# Designing a nanobody against a Paracoccus monooxygenase

The target is a monooxygenase from Paracoccus: MQLIVRYTHADPATFRTAFDADAEDRGRNGLTLLQLWREDDGHSWALFQVGNPKAARDYLKGAAAVFAAQAGVTATDAHFVETV

The starting nanobody, numbered sequentially along its chain, is: QVQLQESGGGLVQAGGSLRLSCAASGRTSGIQAMGWFRQAPGKEREFVAAVIWSSGSTYNADSVKGRFTISRDNAKNTVSLQMNSLKPEDTAVYYCAAISFDEGTLKLKTYWGQGTQVTVSS

The two are predicted to dock like this:
Amino acid sequence: MQLIVRYTHADPATFRTAFDADAEDRGRNGLTLLQLWREDDGHSWALFQVGNPKAARDYLKGAAAVFAAQAGVTATDAHFVETV
Amino acid sequence: QVQLQESGGGLVQAGGSLRLSCAASGRTSGIQAMGWFRQAPGKEREFVAAVIWSSGSTYNADSVKGRFTISRDNAKNTVSLQMNSLKPEDTAVYYCAAISFDEGTLKLKTYWGQGTQVTVSS
């Protein structure tokens, strides 16, 4: 199971700094980064391996708001996906 | 939808104080955090302070740490920003923000108030 997230952000450098700093917090919630992409100056995409689906949902519900404030993220769109 | 109504801006001398308020209405059950951003002329909107709804934890930008205090009233879906020791560089439009999360769609979205002007004269 993987998680794909699209981030809408105000500033790509601020986003990247906060995103890298959040890695340990994500890891505690079973999210391992597989890929990070830049779509444009206002949008980025991340693909995560999901080790614990409950912890991942709890992270999205709670701790991601702290991350969003620090990263200048104004919207996220997250999808759990499976390999077919 | 979440609607935000700001109040409390104005003109103040350097060293003075102001208190901003913001009330959230509409579909407020998904709110995870509320806070304040500001934008000075010719500059990007910057984070000022936030409070996390579930824990009550607060976060401040370094530029306002020790001078600004964010507080909440959960019963009224209201946040306040107490701004002390104001400096001319605090002059900006201050925007209330609410970060909402929808568990069903896994979408996080920020809602913005209309902004309130704070002007700090030297």
């Amino acid at each position: 199971m993987q998680l794909i997230v699209r981030y809408t952000h105000a500033d790509p450098a601020t986003f990247r700094t906060a995103f890298d700093a959040d890695a340990e917090d994500r890891g505690r919630n079973g999210l391992t980064l597989l890929q990070l992409w830049r779509e444009d100056d206002g949008h980025s995409w991340a693909l995560f391996q999901v080790g614990n689906p409950k912890a991942a949902r709890d992270y999205l519900k709670g701790a991601a708001a702290v991350f969003a404030a620090q990263a200048g993220v104004t919207a996220t769109d997250a999808h759990f996906v499976e390999t077919v | 939808q979440v609607q935000l109504q700001e109040s409390g801006g104005g003109l103040v001398q350097a060293g003075g104080s102001l208190r901003l308020s913001c009330a959230a209405s509409g579909r407020t059950s998904g709110i995870q955090a509320m806070g304040w951003f500001r934008q000075a002329p010719g500059k990007e909107r910057e984070f000022v302070a936030a409070v996390i709804w579930s824990s009550g934890s607060t976060y401040n930008a370094d530029s306002v740490k020790g001078r600004f205090t964010i507080s909440r009233d959960n019963a009224k879906n209201t946040v306040s920003l107490q701004m002390n020791s104001l400096k001319p560089e605090d002059t900006a439009v201050y925007y209330c923000a609410a970060i909402s999360f929808d568990e069903g769609t896994l979408k996080l979205k920020t809602y913005w108030g209309q902004g309130t002007q704070v002007t700090v004269s030297s």

All structures and binding changes described here come from computational prediction, and none has been measured.

1. Let's talk about Gln32Glu, in the binder's CDR1. It is predicted to help binding. Gln32 only grazes Lys61 and Ala65 in a target helix, whereas the glutamate settles against Lys61. No salt bridge appears in this model, but a negative charge beside a lysine is a plausible source of the gain. This candidate becomes the running best.

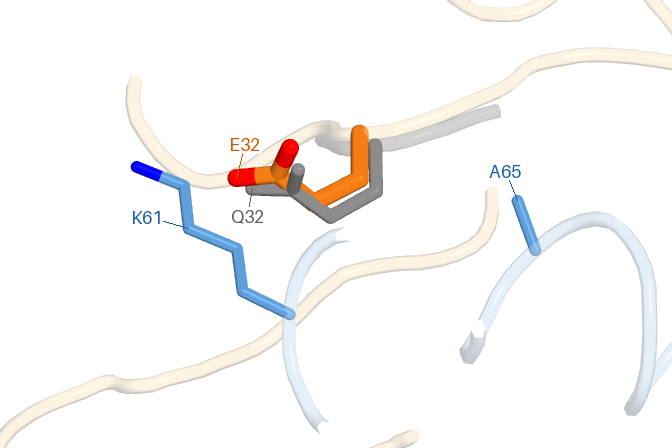
Gln32Glu beside target Lys61 and Ala65, with the old side chain in gray, the new one in orange and target residues in blue. These views use one predicted model apiece and draw its polar contacts as dashes; the text counts only contacts that most of the models share.

2. Introduced together, Glu32Tyr, Ile52Leu, Leu106Asn and Leu108Val give a predicted affinity that is severely compromised. The model cannot place this candidate reliably, so we know only what was there before. Glu32 lay against target Lys61, and Ile52 in CDR2 against Val66. In CDR3, Leu106 covered target Ala78 and Phe80, and Leu108 covered Ala68 and Thr76, both also hydrogen bonding to a target strand through their backbones. With so much disturbed, no single replacement can be blamed, and none is kept.

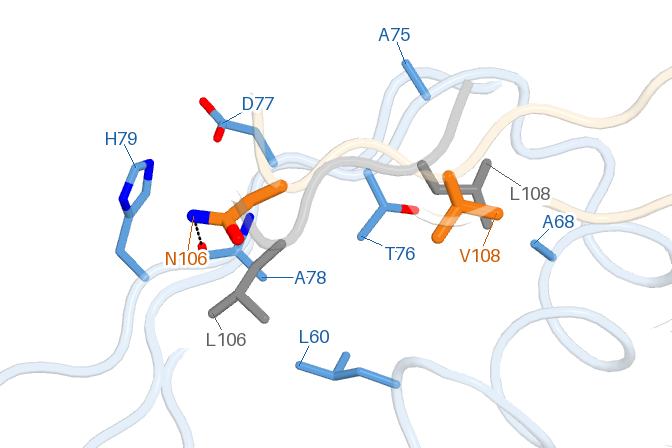
Leu106Asn and Leu108Val, with target Leu60, Ala68 and the stretch from Ala75 to His79.

3. What the candidate with Ile31Thr and Tyr59Phe does to predicted binding, relative to the running best, is improve it. Position 31 in CDR1 has no lasting contact with the target as either residue. Position 59 in CDR2 rests on target Val66 with either ring, and dropping the hydroxyl may suit that nonpolar neighbor. Still, the contacts do not explain the gain or say which replacement supplies it. Both are carried forward.

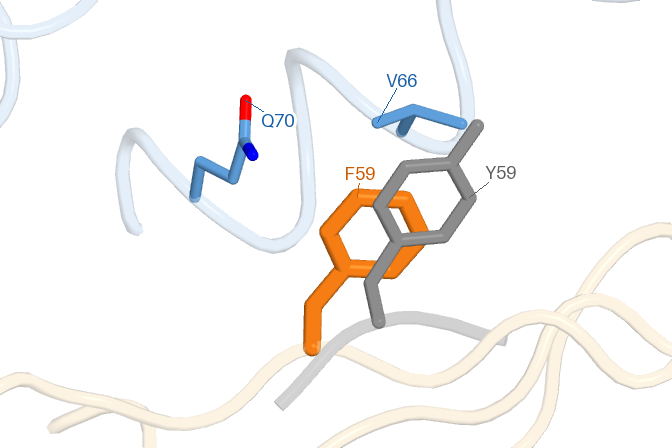
Tyr59Phe, with target Val66 and Gln70.

4. Now take Leu108Arg, in CDR3. It is expected to hurt binding. The leucine fits against target Ala68, Ala75 and Thr76, between helix and strand. The arginine keeps the backbone hydrogen bond to Thr76 but runs along Ala64 and Ala65 to hydrogen bond with the backbone of Leu60, while binder Glu32 picks up Ala65. In this setting, the new contacts apparently do not repay the loss of the leucine's packing. Leu108 stays.

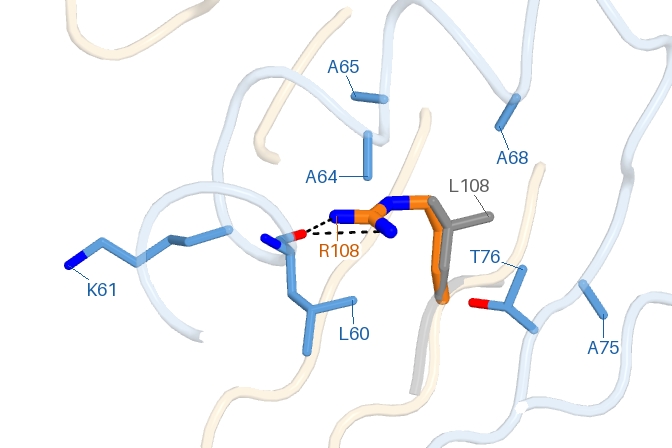
Leu108Arg, with target Leu60, Lys61, Ala64, Ala65, Ala68, Ala75 and Thr76.

5. Placed at the same position, Leu108His gives a computed affinity that is lower. Like arginine, histidine reaches the target's Leu60 backbone, Ala64 and Ala65, but it loses the backbone bond to Thr76, and the binder shifts. Binder Ile52 gains target Gly62, while Phe47 leaves Ala69, Lys107 no longer lies against Asp77, and Leu106 loses its backbone bond to Ala78. The ring seems to loosen the pairing of CDR3 with the target strand, and it is not kept.

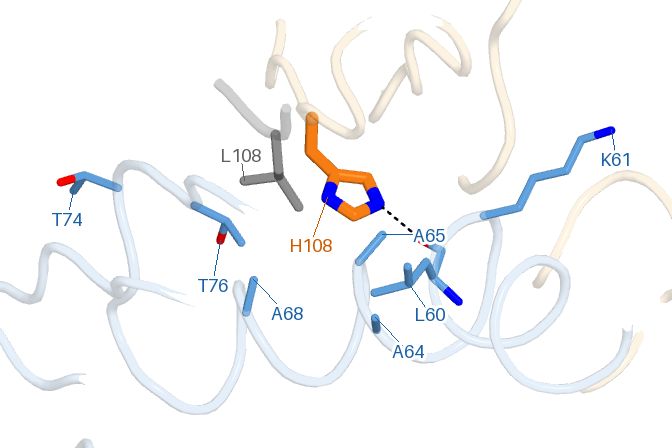
Leu108His, with target Leu60, Lys61, Ala64, Ala65, Ala68, Thr74 and Thr76.

6. What Ala33Val in CDR1 does to modelled binding is improve it greatly. The alanine makes no consistent contact, whereas the valine reaches Ala65 and Val66 on the target helix. Binder Glu32 and Leu108 also come to touch Ala65. The likely reason is that two extra methyl groups fill a gap over a nonpolar surface and let the neighbors close in. This candidate is the new running best.

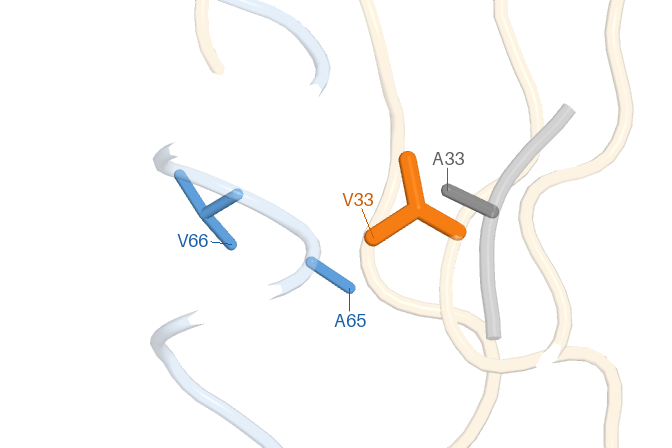
Ala33Val, with target Ala65 and Val66.

7. Consider Phe101Trp, in CDR3. It is predicted to hurt binding badly. Both aromatic side chains lie against target Leu60 and Lys61, so the larger ring finds no new partner, and binder Glu103 stops packing against Lys61. The indole may crowd its surroundings here, though that small change in contacts hardly explains so large a drop. The running best keeps Phe101.

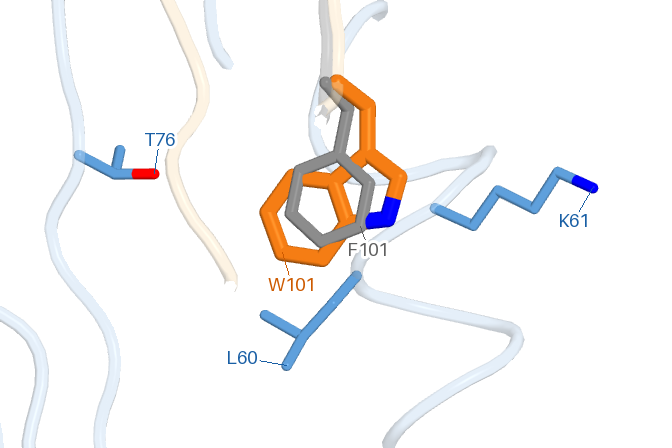
Phe101Trp, with target Leu60, Lys61 and Thr76.

8. Introduced as a set, Ile52Ser, Phe101Trp, Leu108Arg and Lys109Glu give a predicted affinity that is improved. Ser52 gives up the isoleucine's contact with target Val66, Trp101 stays on Leu60 and Lys61, and position 109 only brushes Thr74 with either charge. Arg108 trades Ala68 and Ala75 for Ala64 and a hydrogen bond to the Leu60 backbone, while holding on to Ala65 and Thr76. Target Lys61 changes partners, leaving binder Glu103 for a salt bridge with Glu32, which lets go of Ala65. Binder Ile99 now reaches Ala68, perhaps covering for the departed leucine.

Trp101 and Arg108 each fared worse alone, the arginine before Val33 was present. Their effects may depend on their neighbors, or the other replacements may outweigh them, so the credit belongs to the set. All four enter the running best.

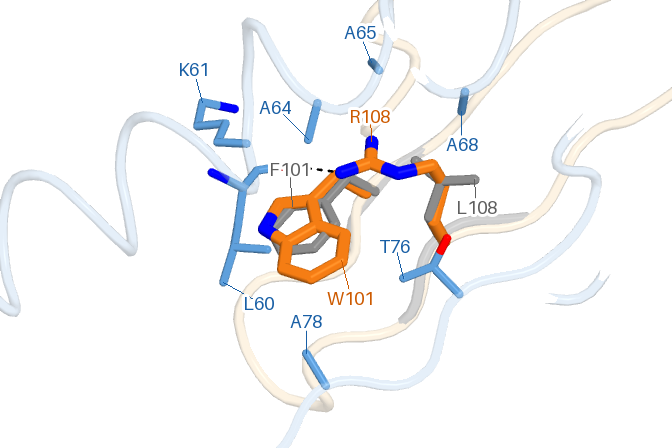
Leu108Arg and Phe101Trp, with target Leu60, Lys61, Ala64, Ala65, Ala68, Thr76 and Ala78.

9. What Glu32Asn does to expected binding, relative to the running best, is reduce it sharply. The glutamate lies along target Lys61 and pairs with its charge, while the shorter, neutral asparagine manages only a hydrogen bond to that residue's backbone. Binder Glu103 regains its salt bridge to Lys61, evidently without making up the difference, and Ile99 loses Ala68. As with the earlier glutamine, an amide seems a poor substitute for the acid. Glu32 stays.

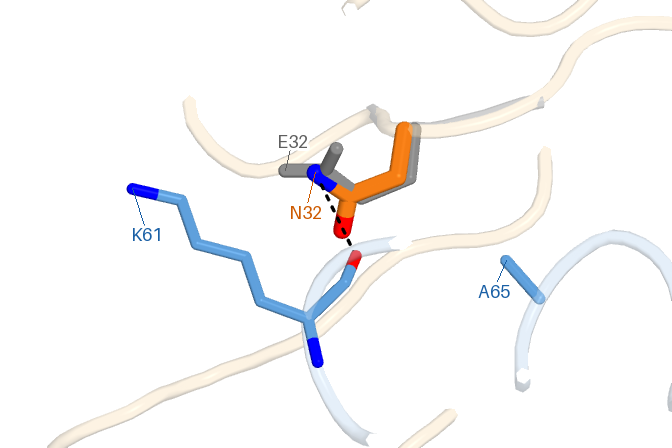
Glu32Asn, with target Lys61 and Ala65.

10. Let's look at Ile99Val, in CDR3. In the model it hurts binding a great deal. The isoleucine spans target Ala65, Ala68 and Ala69, but the valine, one carbon smaller, reaches only Ala65. Binder Glu32 also loses its salt bridge, and Val33 loses Val66. Alanines offer a low, flat surface, so the binder probably has to supply the bulk, and trimming it unsettles CDR1 as well. Ile99 is retained.

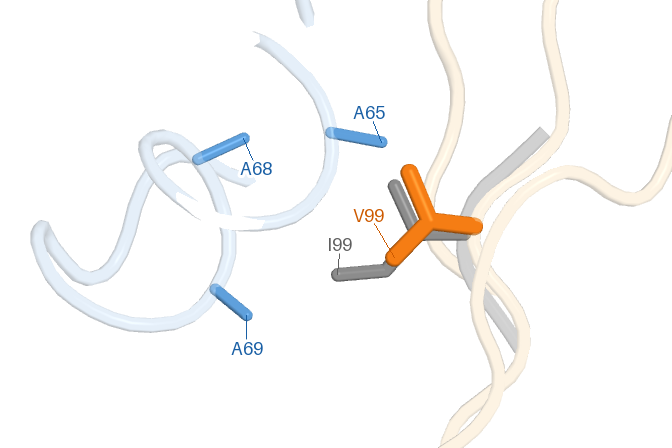
Ile99Val, with target Ala65, Ala68 and Ala69.

11. Introduced into CDR3, Leu106Glu gives a predicted affinity that is much weaker. Locally it looks reasonable: the glutamate keeps the backbone bond to target Ala78, still touches Ala78 and Phe80, and adds a salt bridge to Arg57. However, Lys61 switches from binder Glu32 back to Glu103, and Ile99 loses Ala68. Putting a carboxylate on a nonpolar patch may cost more in desolvation than the new ion pair returns. Leu106 stays.

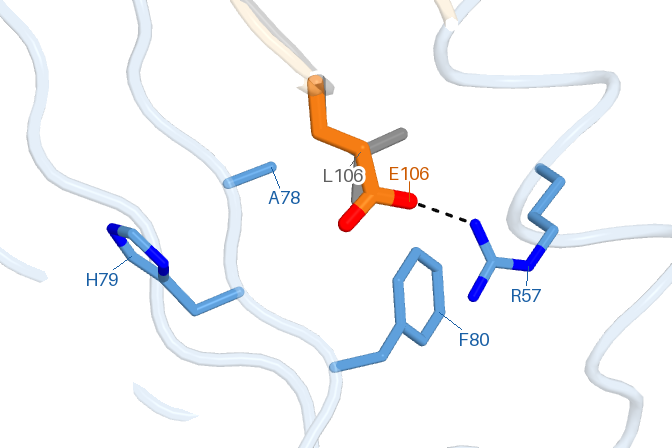
Leu106Glu, with target Arg57, Ala78, His79 and Phe80.

12. What Glu32Ile does to computed binding is reduce it drastically. No dependable arrangement of the complex emerges, so there are no new contacts to read. Isoleucine cannot reproduce the glutamate's salt bridge to target Lys61, which fits the view that this position needs a negative charge. The candidate is dropped.

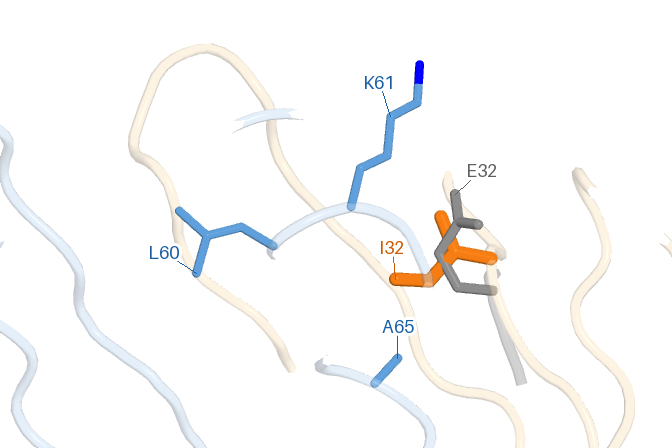
Glu32Ile, with target Leu60, Lys61 and Ala65.

13. Next is Arg108Asp. It is predicted to hurt binding severely, and the binder's position becomes uncertain. The arginine stretched past target Ala64, Ala65 and Thr76 to donate a hydrogen bond to the Leu60 backbone. Aspartate is short, cannot donate that bond and lacks the nonpolar surface of leucine, so it probably leaves a charge stranded between helix and strand. Arg108 remains.

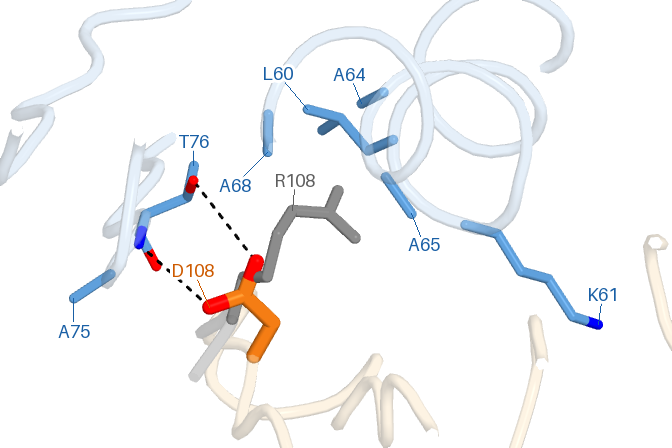
Arg108Asp, with target Leu60, Lys61, Ala64, Ala65, Ala68, Ala75 and Thr76.

14. Made together in CDR3, Leu106Ile and Glu109Lys give an expected affinity that is heavily compromised, again without a trustworthy complex. Leu106 sat on target Ala78 and Phe80, where an isomer branched closer to the backbone might fit poorly. Glu109 only skimmed Thr74, but reversing its charge could affect the loop or its electrostatics. The two effects cannot be separated, and neither replacement is kept.

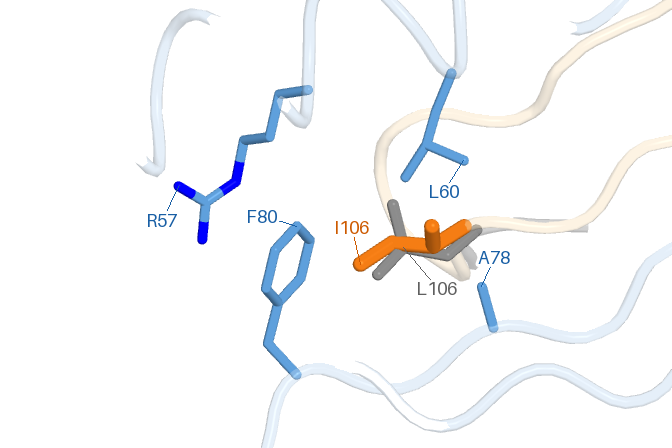
Leu106Ile, with target Arg57, Leu60, Ala78 and Phe80.

15. What Ile99Thr does to predicted binding is reduce it steeply. Where isoleucine covers target Ala65, Ala68 and Ala69, threonine scarcely reaches Ala65. Binder Glu32 leaves Lys61 for Ala65, Val33 loses Val66, and a hydrogen bond gained from Thr110 to the target's Thr74 backbone does not compensate. Together with the valine result, this suggests that the patch needs isoleucine's nonpolar reach. The running best is unchanged.

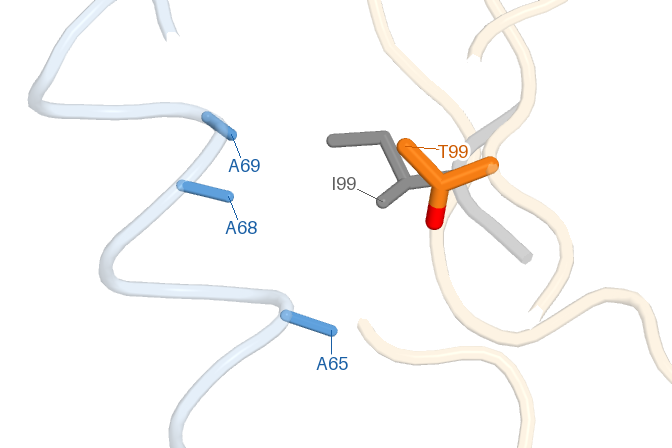
Ile99Thr, with target Ala65, Ala68 and Ala69.

16. Let's talk about Val33Ile, Ile99Val, Thr105Pro and Arg108Glu in one candidate. It is predicted to hurt binding greatly, and the model finds no convincing placement. Beforehand, Val33 and Ile99 covered the target helix around Ala65, Thr105 lightly touched Ala78, and Arg108 bonded to the backbones of Leu60 and Thr76. Val99 alone and a different acid at 108 were already costly, so both are suspects, but the larger Ile33 and rigid Pro105 cannot be judged separately. None is kept.

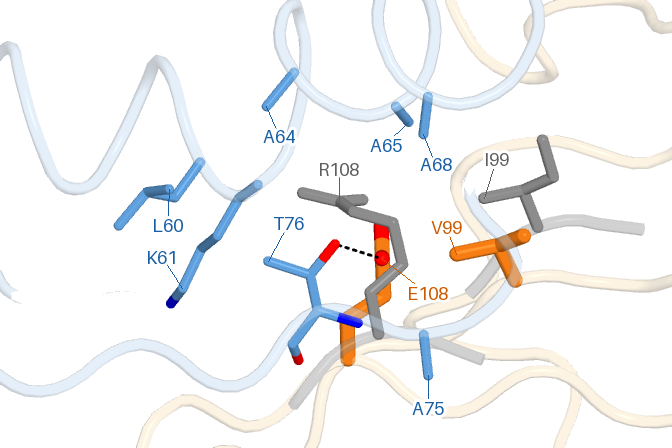
Arg108Glu and Ile99Val, with target Leu60, Lys61, Ala64, Ala65, Ala68, Ala75 and Thr76.

The best design overall is candidate 8, which carries Ile31Thr, Gln32Glu, Ala33Val, Ile52Ser, Tyr59Phe, Phe101Trp, Leu108Arg and Lys109Glu. Its interface is modelled with confidence, and it is predicted to bind far better than the starting nanobody.

Its sequence is: QVQLQESGGGLVQAGGSLRLSCAASGRTSGTEVMGWFRQAPGKEREFVAAVSWSSGSTFNADSVKGRFTISRDNAKNTVSLQMNSLKPEDTAVYYCAAISWDEGTLKRETYWGQGTQVTVSS

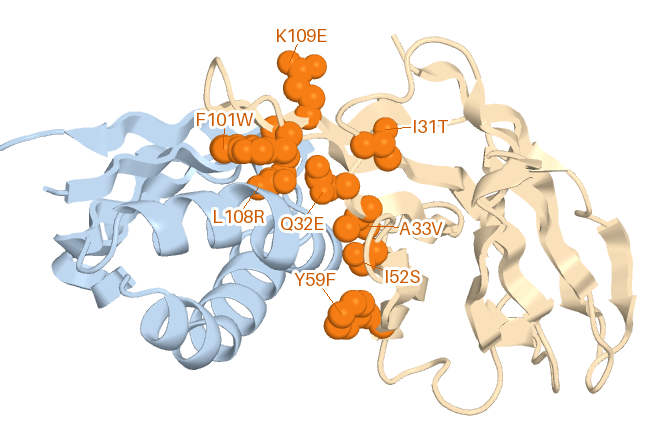
The whole final complex, with the target in pale blue, the binder in pale orange and the side chains that differ from the start as orange spheres.

For this target, the predictions favor close nonpolar cover of the alanine-rich helix. Binder Val33 covers Ala65 and Val66, Ile99 spans Ala65, Ala68 and Ala69, and Phe59 rests on Val66, while framework Phe37 and Phe47 meet Ala69. At target Lys61 they favor glutamate at binder position 32, with an aromatic residue at 101 against Leu60 and Lys61.

They also favor CDR3 pairing with the target strand, through backbone hydrogen bonds from binder positions 106, 108 and 110 to Ala78, Thr76 and Thr74. Leucine suits 106, over Phe80, and Lys107 pairs with target Asp77. Position 108 takes leucine or arginine, although Arg108 and Trp101 are supported only as part of the set that includes Ser52 and Glu109.

The changes to avoid, by these predictions, are shrinking 33 or 99, removing the charge at 32, and putting an acid at 106 or 108 or a histidine at 108. A new salt bridge or hydrogen bond is no guarantee of better predicted binding when the packing around it suffers.